User: The target is the addiction module toxin RelE from Weissella confusa, and the binder is a 91-residue minibinder. How does the starting design sit on it?

Target sequence: MEEQLTFPDGLKPVLPNVFLSRVTRFIADNDLKDISEDIYDELEAAVDFLAETNTLPPEYKLHLLVKQPWLGYLEFHLFDDILIIAKYNNRQNTFKFLWIKTHEELHDGNIE

Starting design: MSLLDELAAAYEEYVRERFERWLAYRARRPGRPLGDDGPLPPLRESDLDPNSPGYRKRWEWFVDRLNENKERRLRRFFRRRLEERLRRRAA

Model: Two binder helices and the loop between them lie against an acidic surface. On the first helix, Arg18 and Arg21 pair with the target's Glu42 and Asp38, while Tyr25 rests on its Leu32 and Ile35. The second helix presents a row of arginines to the target's carboxylates from Asp41 to Glu59, and also covers its Phe49. All structures and outcomes here are computed, not measured in an assay. Each variant is built on and compared with the incumbent, the best design so far.

User: What happens with R18L and R80F, one on each helix?

Model: Predicted affinity falls sharply. In the starting design, Arg18 lies against the target's Asp38 and forms a salt bridge with Glu42, while Arg80 pairs with the target's Asp41 and Glu44. The variant has no reliable placement on the target. Putting greasy side chains opposite carboxylates is a plausible cause, though the two mutations cannot be judged separately.

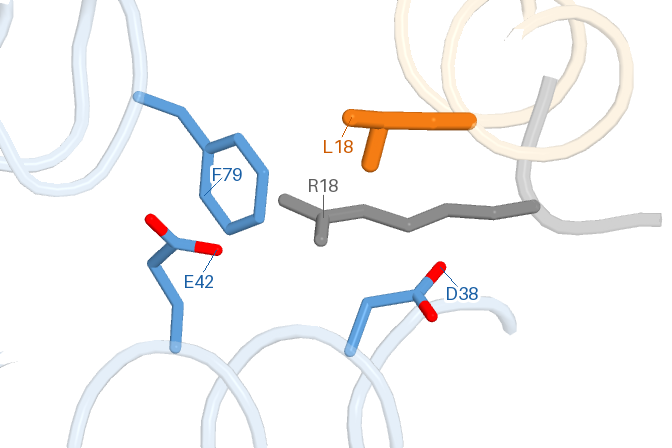
R18L is shown near the target's Asp38, Glu42 and Phe79, with the old side chain gray, the new one orange and target residues blue. These views use one predicted model apiece and draw its polar contacts as dashes; only those that persist from model to model count as bonds in the text.

User: And L34M, in the binder's loop?

Model: The predicted effect is neutral. Leu34 only grazes the target's Asp80, and methionine, another nonpolar side chain, does the same. The starting design remains the incumbent.

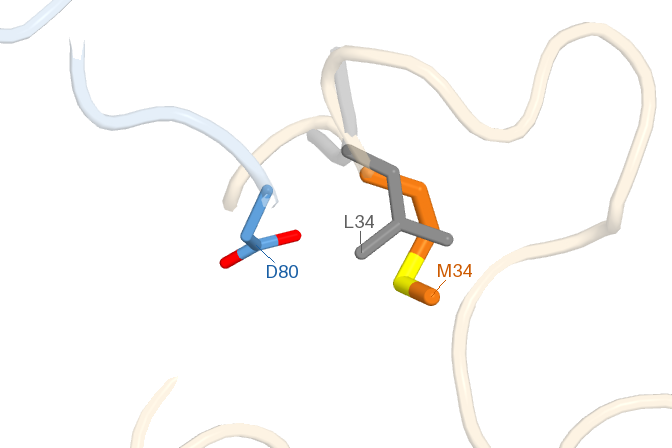
L34M is shown with the target's Asp80.

User: What about Y25R on the first helix?

Model: It is expected to hurt badly. Tyr25 covers the target's Leu32 and Ile35, and with arginine there the binder finds no dependable pose. Although the surroundings are acidic, this spot is nonpolar and probably needs a ring more than another charge.

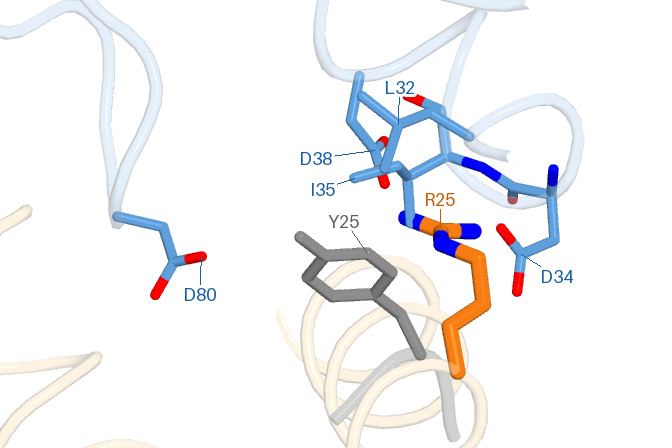
Y25R is overlaid on the earlier design's pose, with the target's Leu32, Asp34, Ile35, Asp38 and Asp80.

User: How does R72F fare on the second helix?

Model: Predicted affinity rises, and this variant becomes the incumbent. Arg72 lies on the target's Phe49 without forming a salt bridge. Phe72 keeps that contact and extends it to the target's Asp48 and Glu52. A broad aromatic face seems to suit this patch better, even though the binder's Arg73 loses its pairing with the target's Glu59.

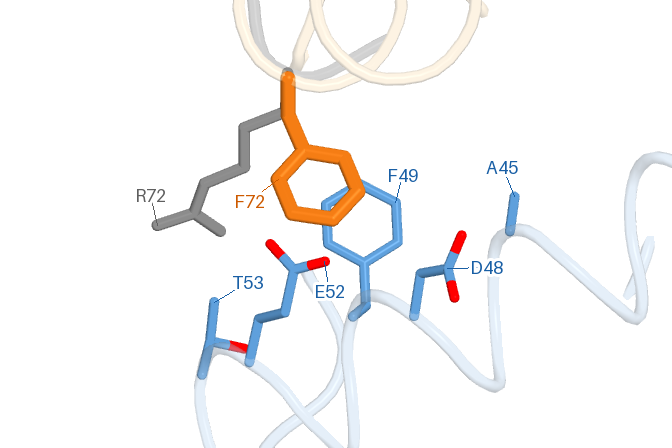
R72F is shown among the target's Ala45, Asp48, Phe49, Glu52 and Thr53.

User: What do R29W and L34H do together in the loop?

Model: Predicted affinity holds steady, so neither is kept. Arg29 hydrogen-bonds to the backbone of the target's Asn30 and Asp31, whereas Trp29 leans on its Leu32. His34 settles against the target's His103, which leucine only brushed. Elsewhere, the binder's Tyr14 and Asp36 gain contacts and Glu68 loses its hold, so gains and losses may cancel.

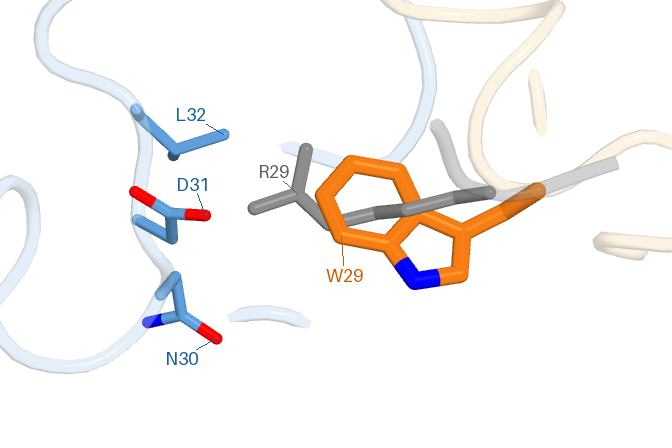
R29W is shown beside the target's Asn30, Asp31 and Leu32.

User: What about R73Y, next to Phe72?

Model: This variant underperforms in silico. Arg73 forms a salt bridge with the target's Glu42 and a hydrogen bond with its Tyr60. Tyrosine hydrogen-bonds to both and lies against Glu42 and Phe49, but it carries no charge. The binder's Phe72 also slips off the target's Glu52. The added packing apparently cannot repay the lost ion pair.

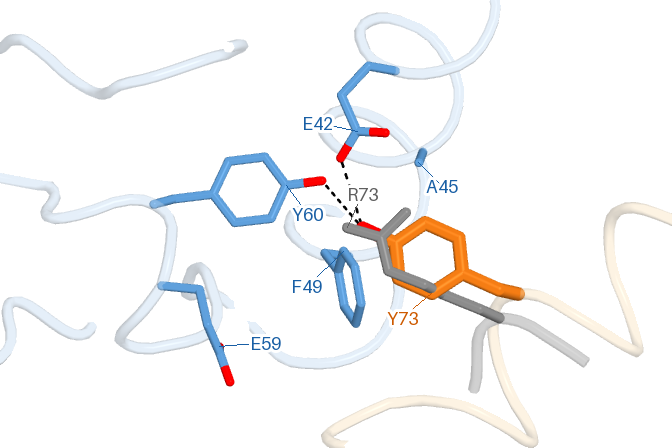
R73Y is shown with the target's Glu42, Ala45, Phe49, Glu59 and Tyr60.

User: And R18I combined with R76N?

Model: The predicted effect is strongly negative. Besides removing Arg18's link to the target's Glu42, this takes away Arg76, which lies across the target's Ala45, bonds to the backbone of Asp41 and pairs with Glu44 and Asp48. No trustworthy pose emerges. Both replacements are shorter and uncharged, and either could be responsible.

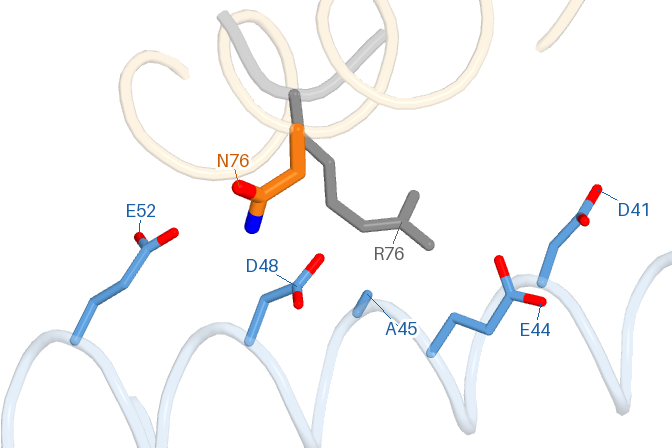
R76N is shown facing the target's Asp41, Glu44, Ala45, Asp48 and Glu52.

User: What does R73A do?

Model: It is predicted to destabilize the complex severely. Alanine reaches neither Glu42 nor Tyr60 on the target, and the binder's Arg76 loses its salt bridge with Glu44, although a few contacts form elsewhere. Together with R73Y, this suggests that both reach and charge matter at position 73: tyrosine preserves the reach, and alanine preserves neither.

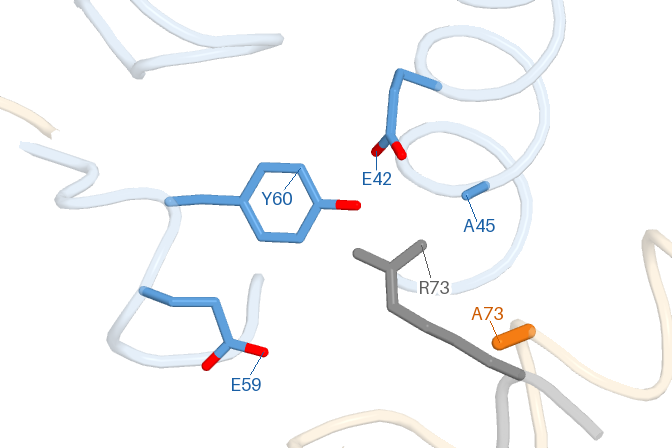
R73A is shown with the target's Glu42, Ala45, Glu59 and Tyr60.

User: How about R21K with R26L on the first helix?

Model: Predicted affinity drops steeply. Arg21 pairs with the target's Asp38 and Arg26 with its Asp80, but the variant cannot be placed with any certainty. Lysine keeps the charge with a different hydrogen-bonding geometry, while leucine gives it up. Which matters more is unresolved.

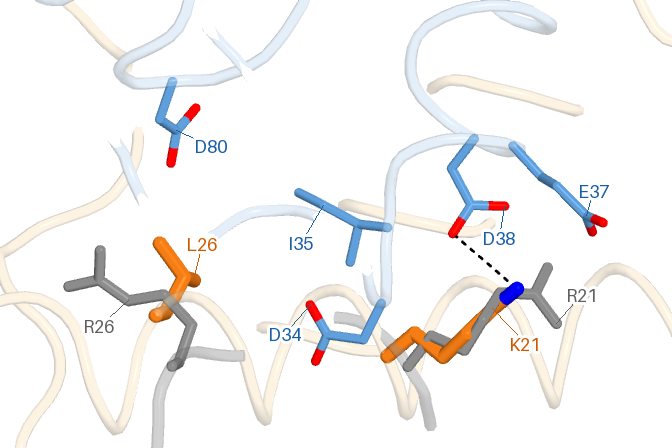
R21K and R26L are shown with the target's Asp34, Ile35, Glu37, Asp38 and Asp80.

User: What happens with E68R on the second helix?

Model: It is expected to help, and it joins R72F in the incumbent. Glu68 sits against the target's Glu59, placing negative charges close together. Arg68 keeps the packing without forming a salt bridge, so relief of repulsion is the likely benefit. Elsewhere, the binder's Tyr14 gains a hydrogen bond to the target's Asp41, while Arg28 lets go of the target's Asp31.

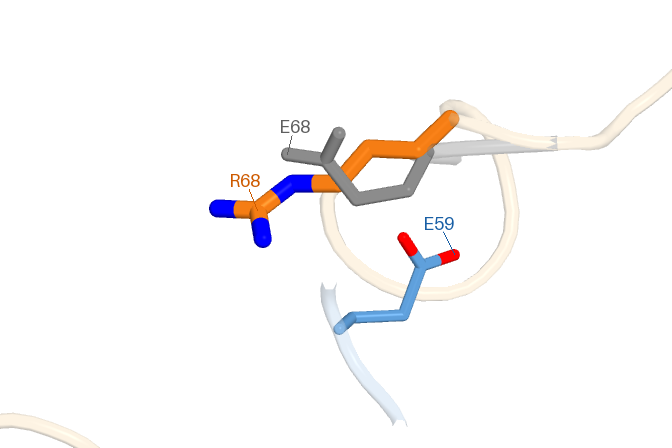
E68R is shown beside the target's Glu59.

User: And R18H together with R73G?

Model: The pair underperforms by a wide margin in silico, with no credible pose. Both original arginines form salt bridges with the target's Glu42. Histidine is shorter and mostly neutral, and glycine has no side chain and tends to weaken helices. Given R73A, the mutation at 73 might explain the result by itself.

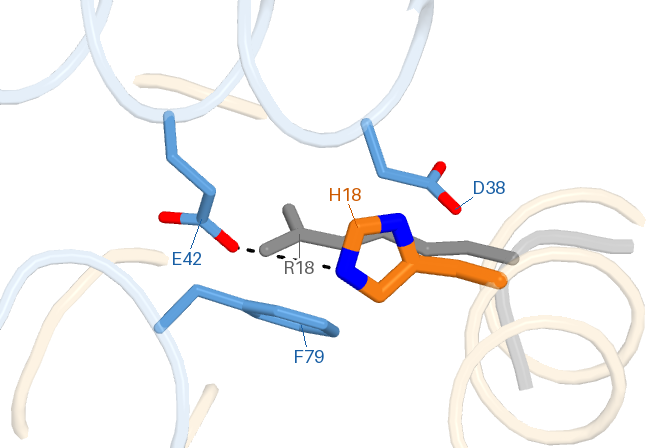
R18H is shown near the target's Asp38, Glu42 and Phe79.

User: What about R26A alone?

Model: Little changes in predicted affinity, and the incumbent stays. The salt bridge from Arg26 to the target's Asp80 disappears, and the binder's Phe72 and Arg73 each give up some contact. Possibly in compensation, the binder's Gly35, Asp37 and Trp61 engage the target's Asp80, His77 and Phe79, respectively.

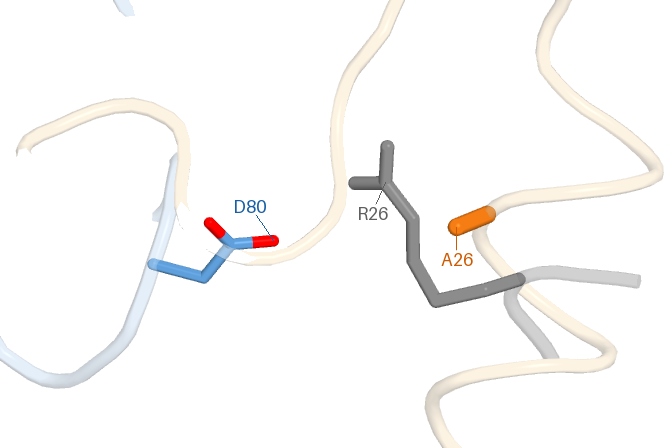
R26A is shown with the target's Asp80.

User: How do D36P in the loop and R88A near the C-terminus fare?

Model: They are expected neither to help nor to hurt, and are not carried forward. Proline rests on the target's His77 just as Asp36 does, and position 88 has no lasting contact as either arginine or alanine. The binder's Asp37 no longer crowds the like-charged Asp80 of the target, but with no evident benefit.

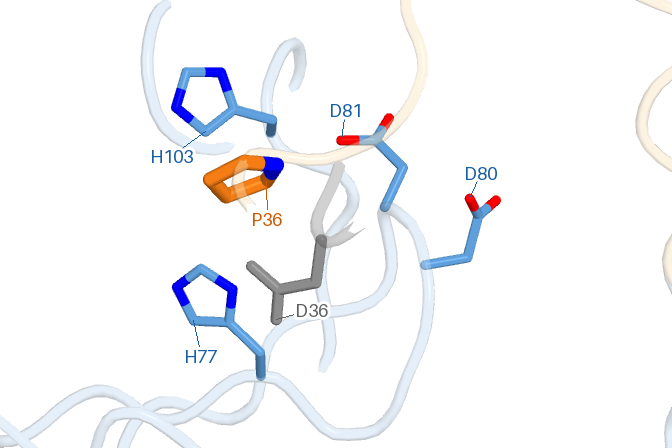
D36P is shown with the old binder overlaid on the new pose, near the target's His77, Asp80, Asp81 and His103.

User: And D36S with R65Q?

Model: The variant performs on a par with the incumbent in silico and is set aside. Ser36 loses the contact with the target's His77. Arg65 pairs with the target's Glu42, lies against Glu59 and bonds to the backbone of Leu78, whereas glutamine merely skims Glu59. The contacts do not explain why these losses cost so little.

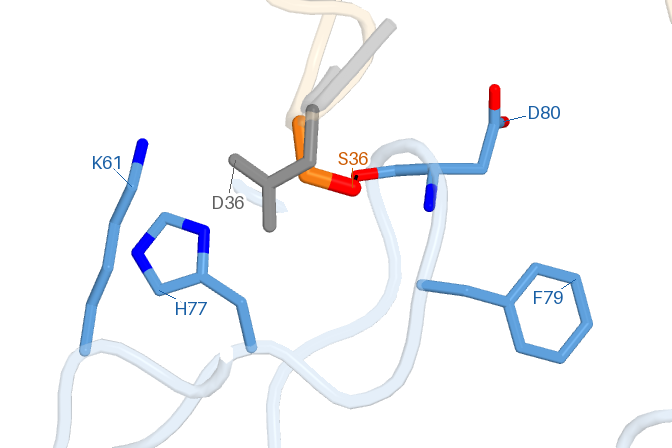
D36S is shown with the target's Lys61, His77, Phe79 and Asp80.

User: What does R65Q do by itself?

Model: Predicted affinity is essentially unchanged, so the incumbent keeps Arg65. Glutamine makes no persistent contact here, giving up the target's Glu42, Glu59 and Leu78. The arginine may be redundant because the binder's Arg18 and Arg73 also pair with Glu42.

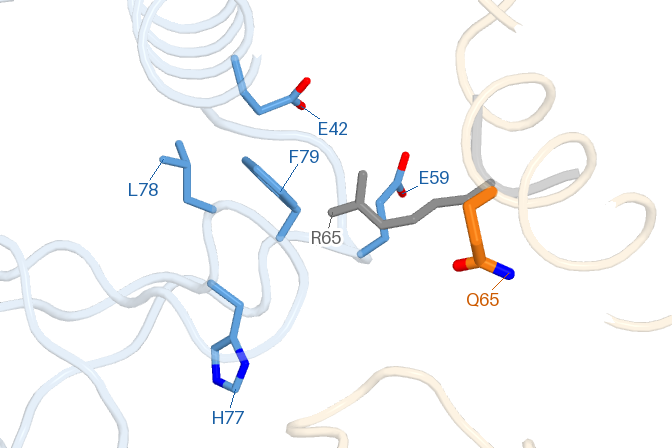
R65Q is shown with the target's Glu42, Glu59, His77, Leu78 and Phe79.

User: What about A9R on the first helix with L34R in the loop?

Model: The predicted effect is positive, and both enter the incumbent. Position 9 makes no steady contact before or after. Leu34 has none in this background either, while Arg34 lightly touches the target's Asp81, His103 and His107. The binder's Asp36 also comes to rest on the target's Asp80. These modest contacts explain little; extra positive charge near an acidic target may contribute, but neither mutation is isolated.

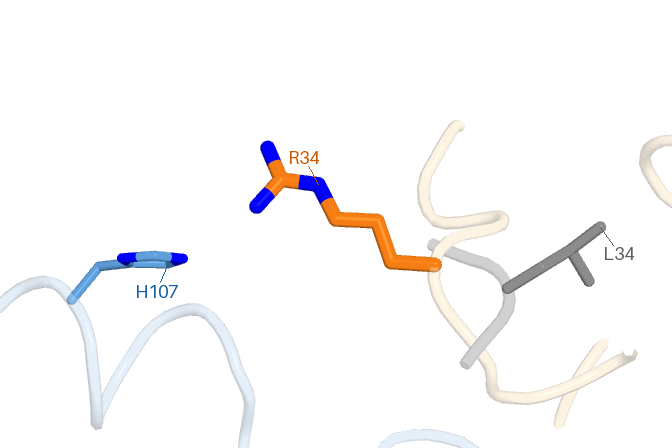
L34R is shown with the target's His107.

User: How does R26A fare on this incumbent?

Model: Here predicted affinity falls, so Arg26 stays. It both lies against the target's Asp80 and forms a salt bridge with it, and alanine does neither. The binder's Tyr25 also loses its hold on Asp80, while Asp36 gains a backbone hydrogen bond to the target's Lys61. Since this mutation was neutral earlier, its cost seems to depend on the surrounding sequence.

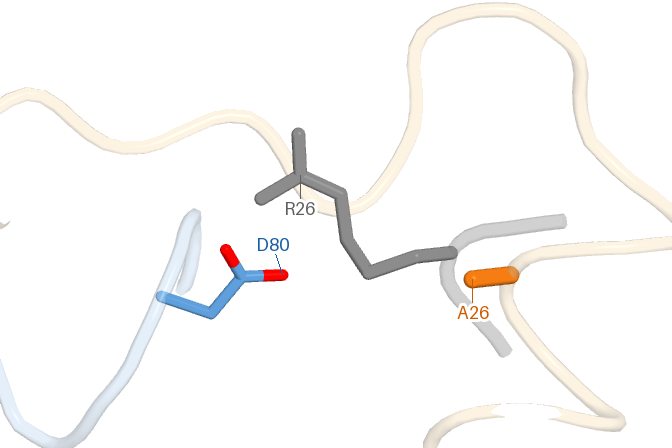
R26A is shown beside the target's Asp80.

User: And Y25F combined with R65Q?

Model: The pair is predicted to stabilize the complex and becomes the incumbent. Phe25 still covers the target's Leu32 and Ile35 but drops tyrosine's packing and hydrogen bond with Asp80. Gln65 only grazes the target's Glu59, where arginine packed and bonded to the backbone. Meanwhile, the binder's Arg29 gains salt bridges with the target's Asp31 and Asp34, and Arg79 with its Glu52, which may outweigh the losses. The earlier neutrality of R65Q points toward Y25F, but that was a different background, so the credit remains uncertain.

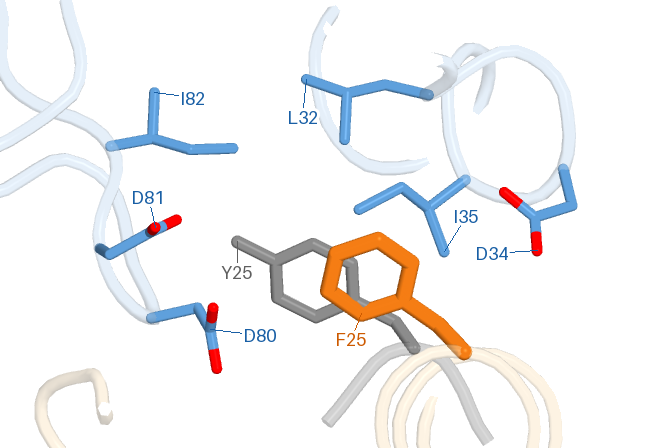
Y25F is shown with the target's Leu32, Asp34, Ile35, Asp80, Asp81 and Ile82.

User: Which design is best overall?

Model: This last incumbent, carrying A9R, Y25F, L34R, R65Q, E68R and R72F. It far outperforms the starting design in silico, and its interface is predicted with confidence.

Final design: MSLLDELARAYEEYVRERFERWLAFRARRPGRPRGDDGPLPPLRESDLDPNSPGYRKRWEWFVDQLNRNKEFRLRRFFRRRLEERLRRRAA

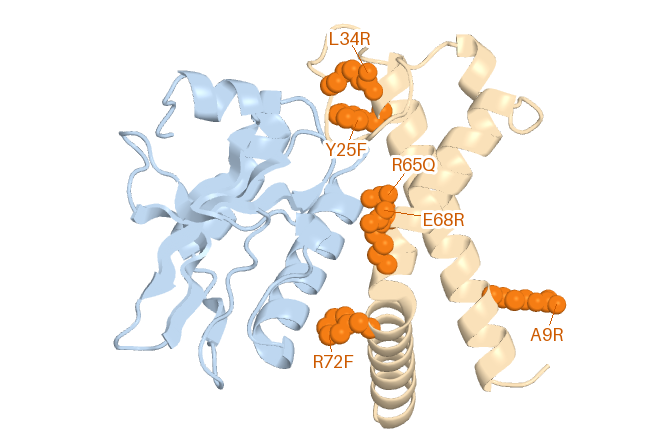
The whole final complex is shown with the target pale blue, the binder pale orange and the side chains that differ from the start as orange spheres.

User: So what does this target want from a binder?

Model: The predictions favor long, positive side chains facing its carboxylates, with aromatic rings on its nonpolar patches. The clearest case for arginine is binder position 73, which reaches the target's Glu42 and Tyr60. Arg26 is worth keeping opposite the target's Asp80, though its value depends on context. The binder's Arg18, Arg21, Arg76 and Arg80 line the acidic helix from Asp38 to Asp48, and every variant replacing one is predicted to bind far worse, but each was changed only alongside another mutation. At binder position 68, arginine is favored over glutamate opposite the target's Glu59.

Phenylalanine suits binder position 72, over the target's Phe49, and an aromatic ring suits position 25, over its Leu32 and Ile35. Binder positions 29, 34, 36, 65 and 88 appear more tolerant. The predictions argue against stripping charge from the arginines along the acidic helix, placing an acid beside the target's Glu59, or putting arginine on the Leu32 and Ile35 patch.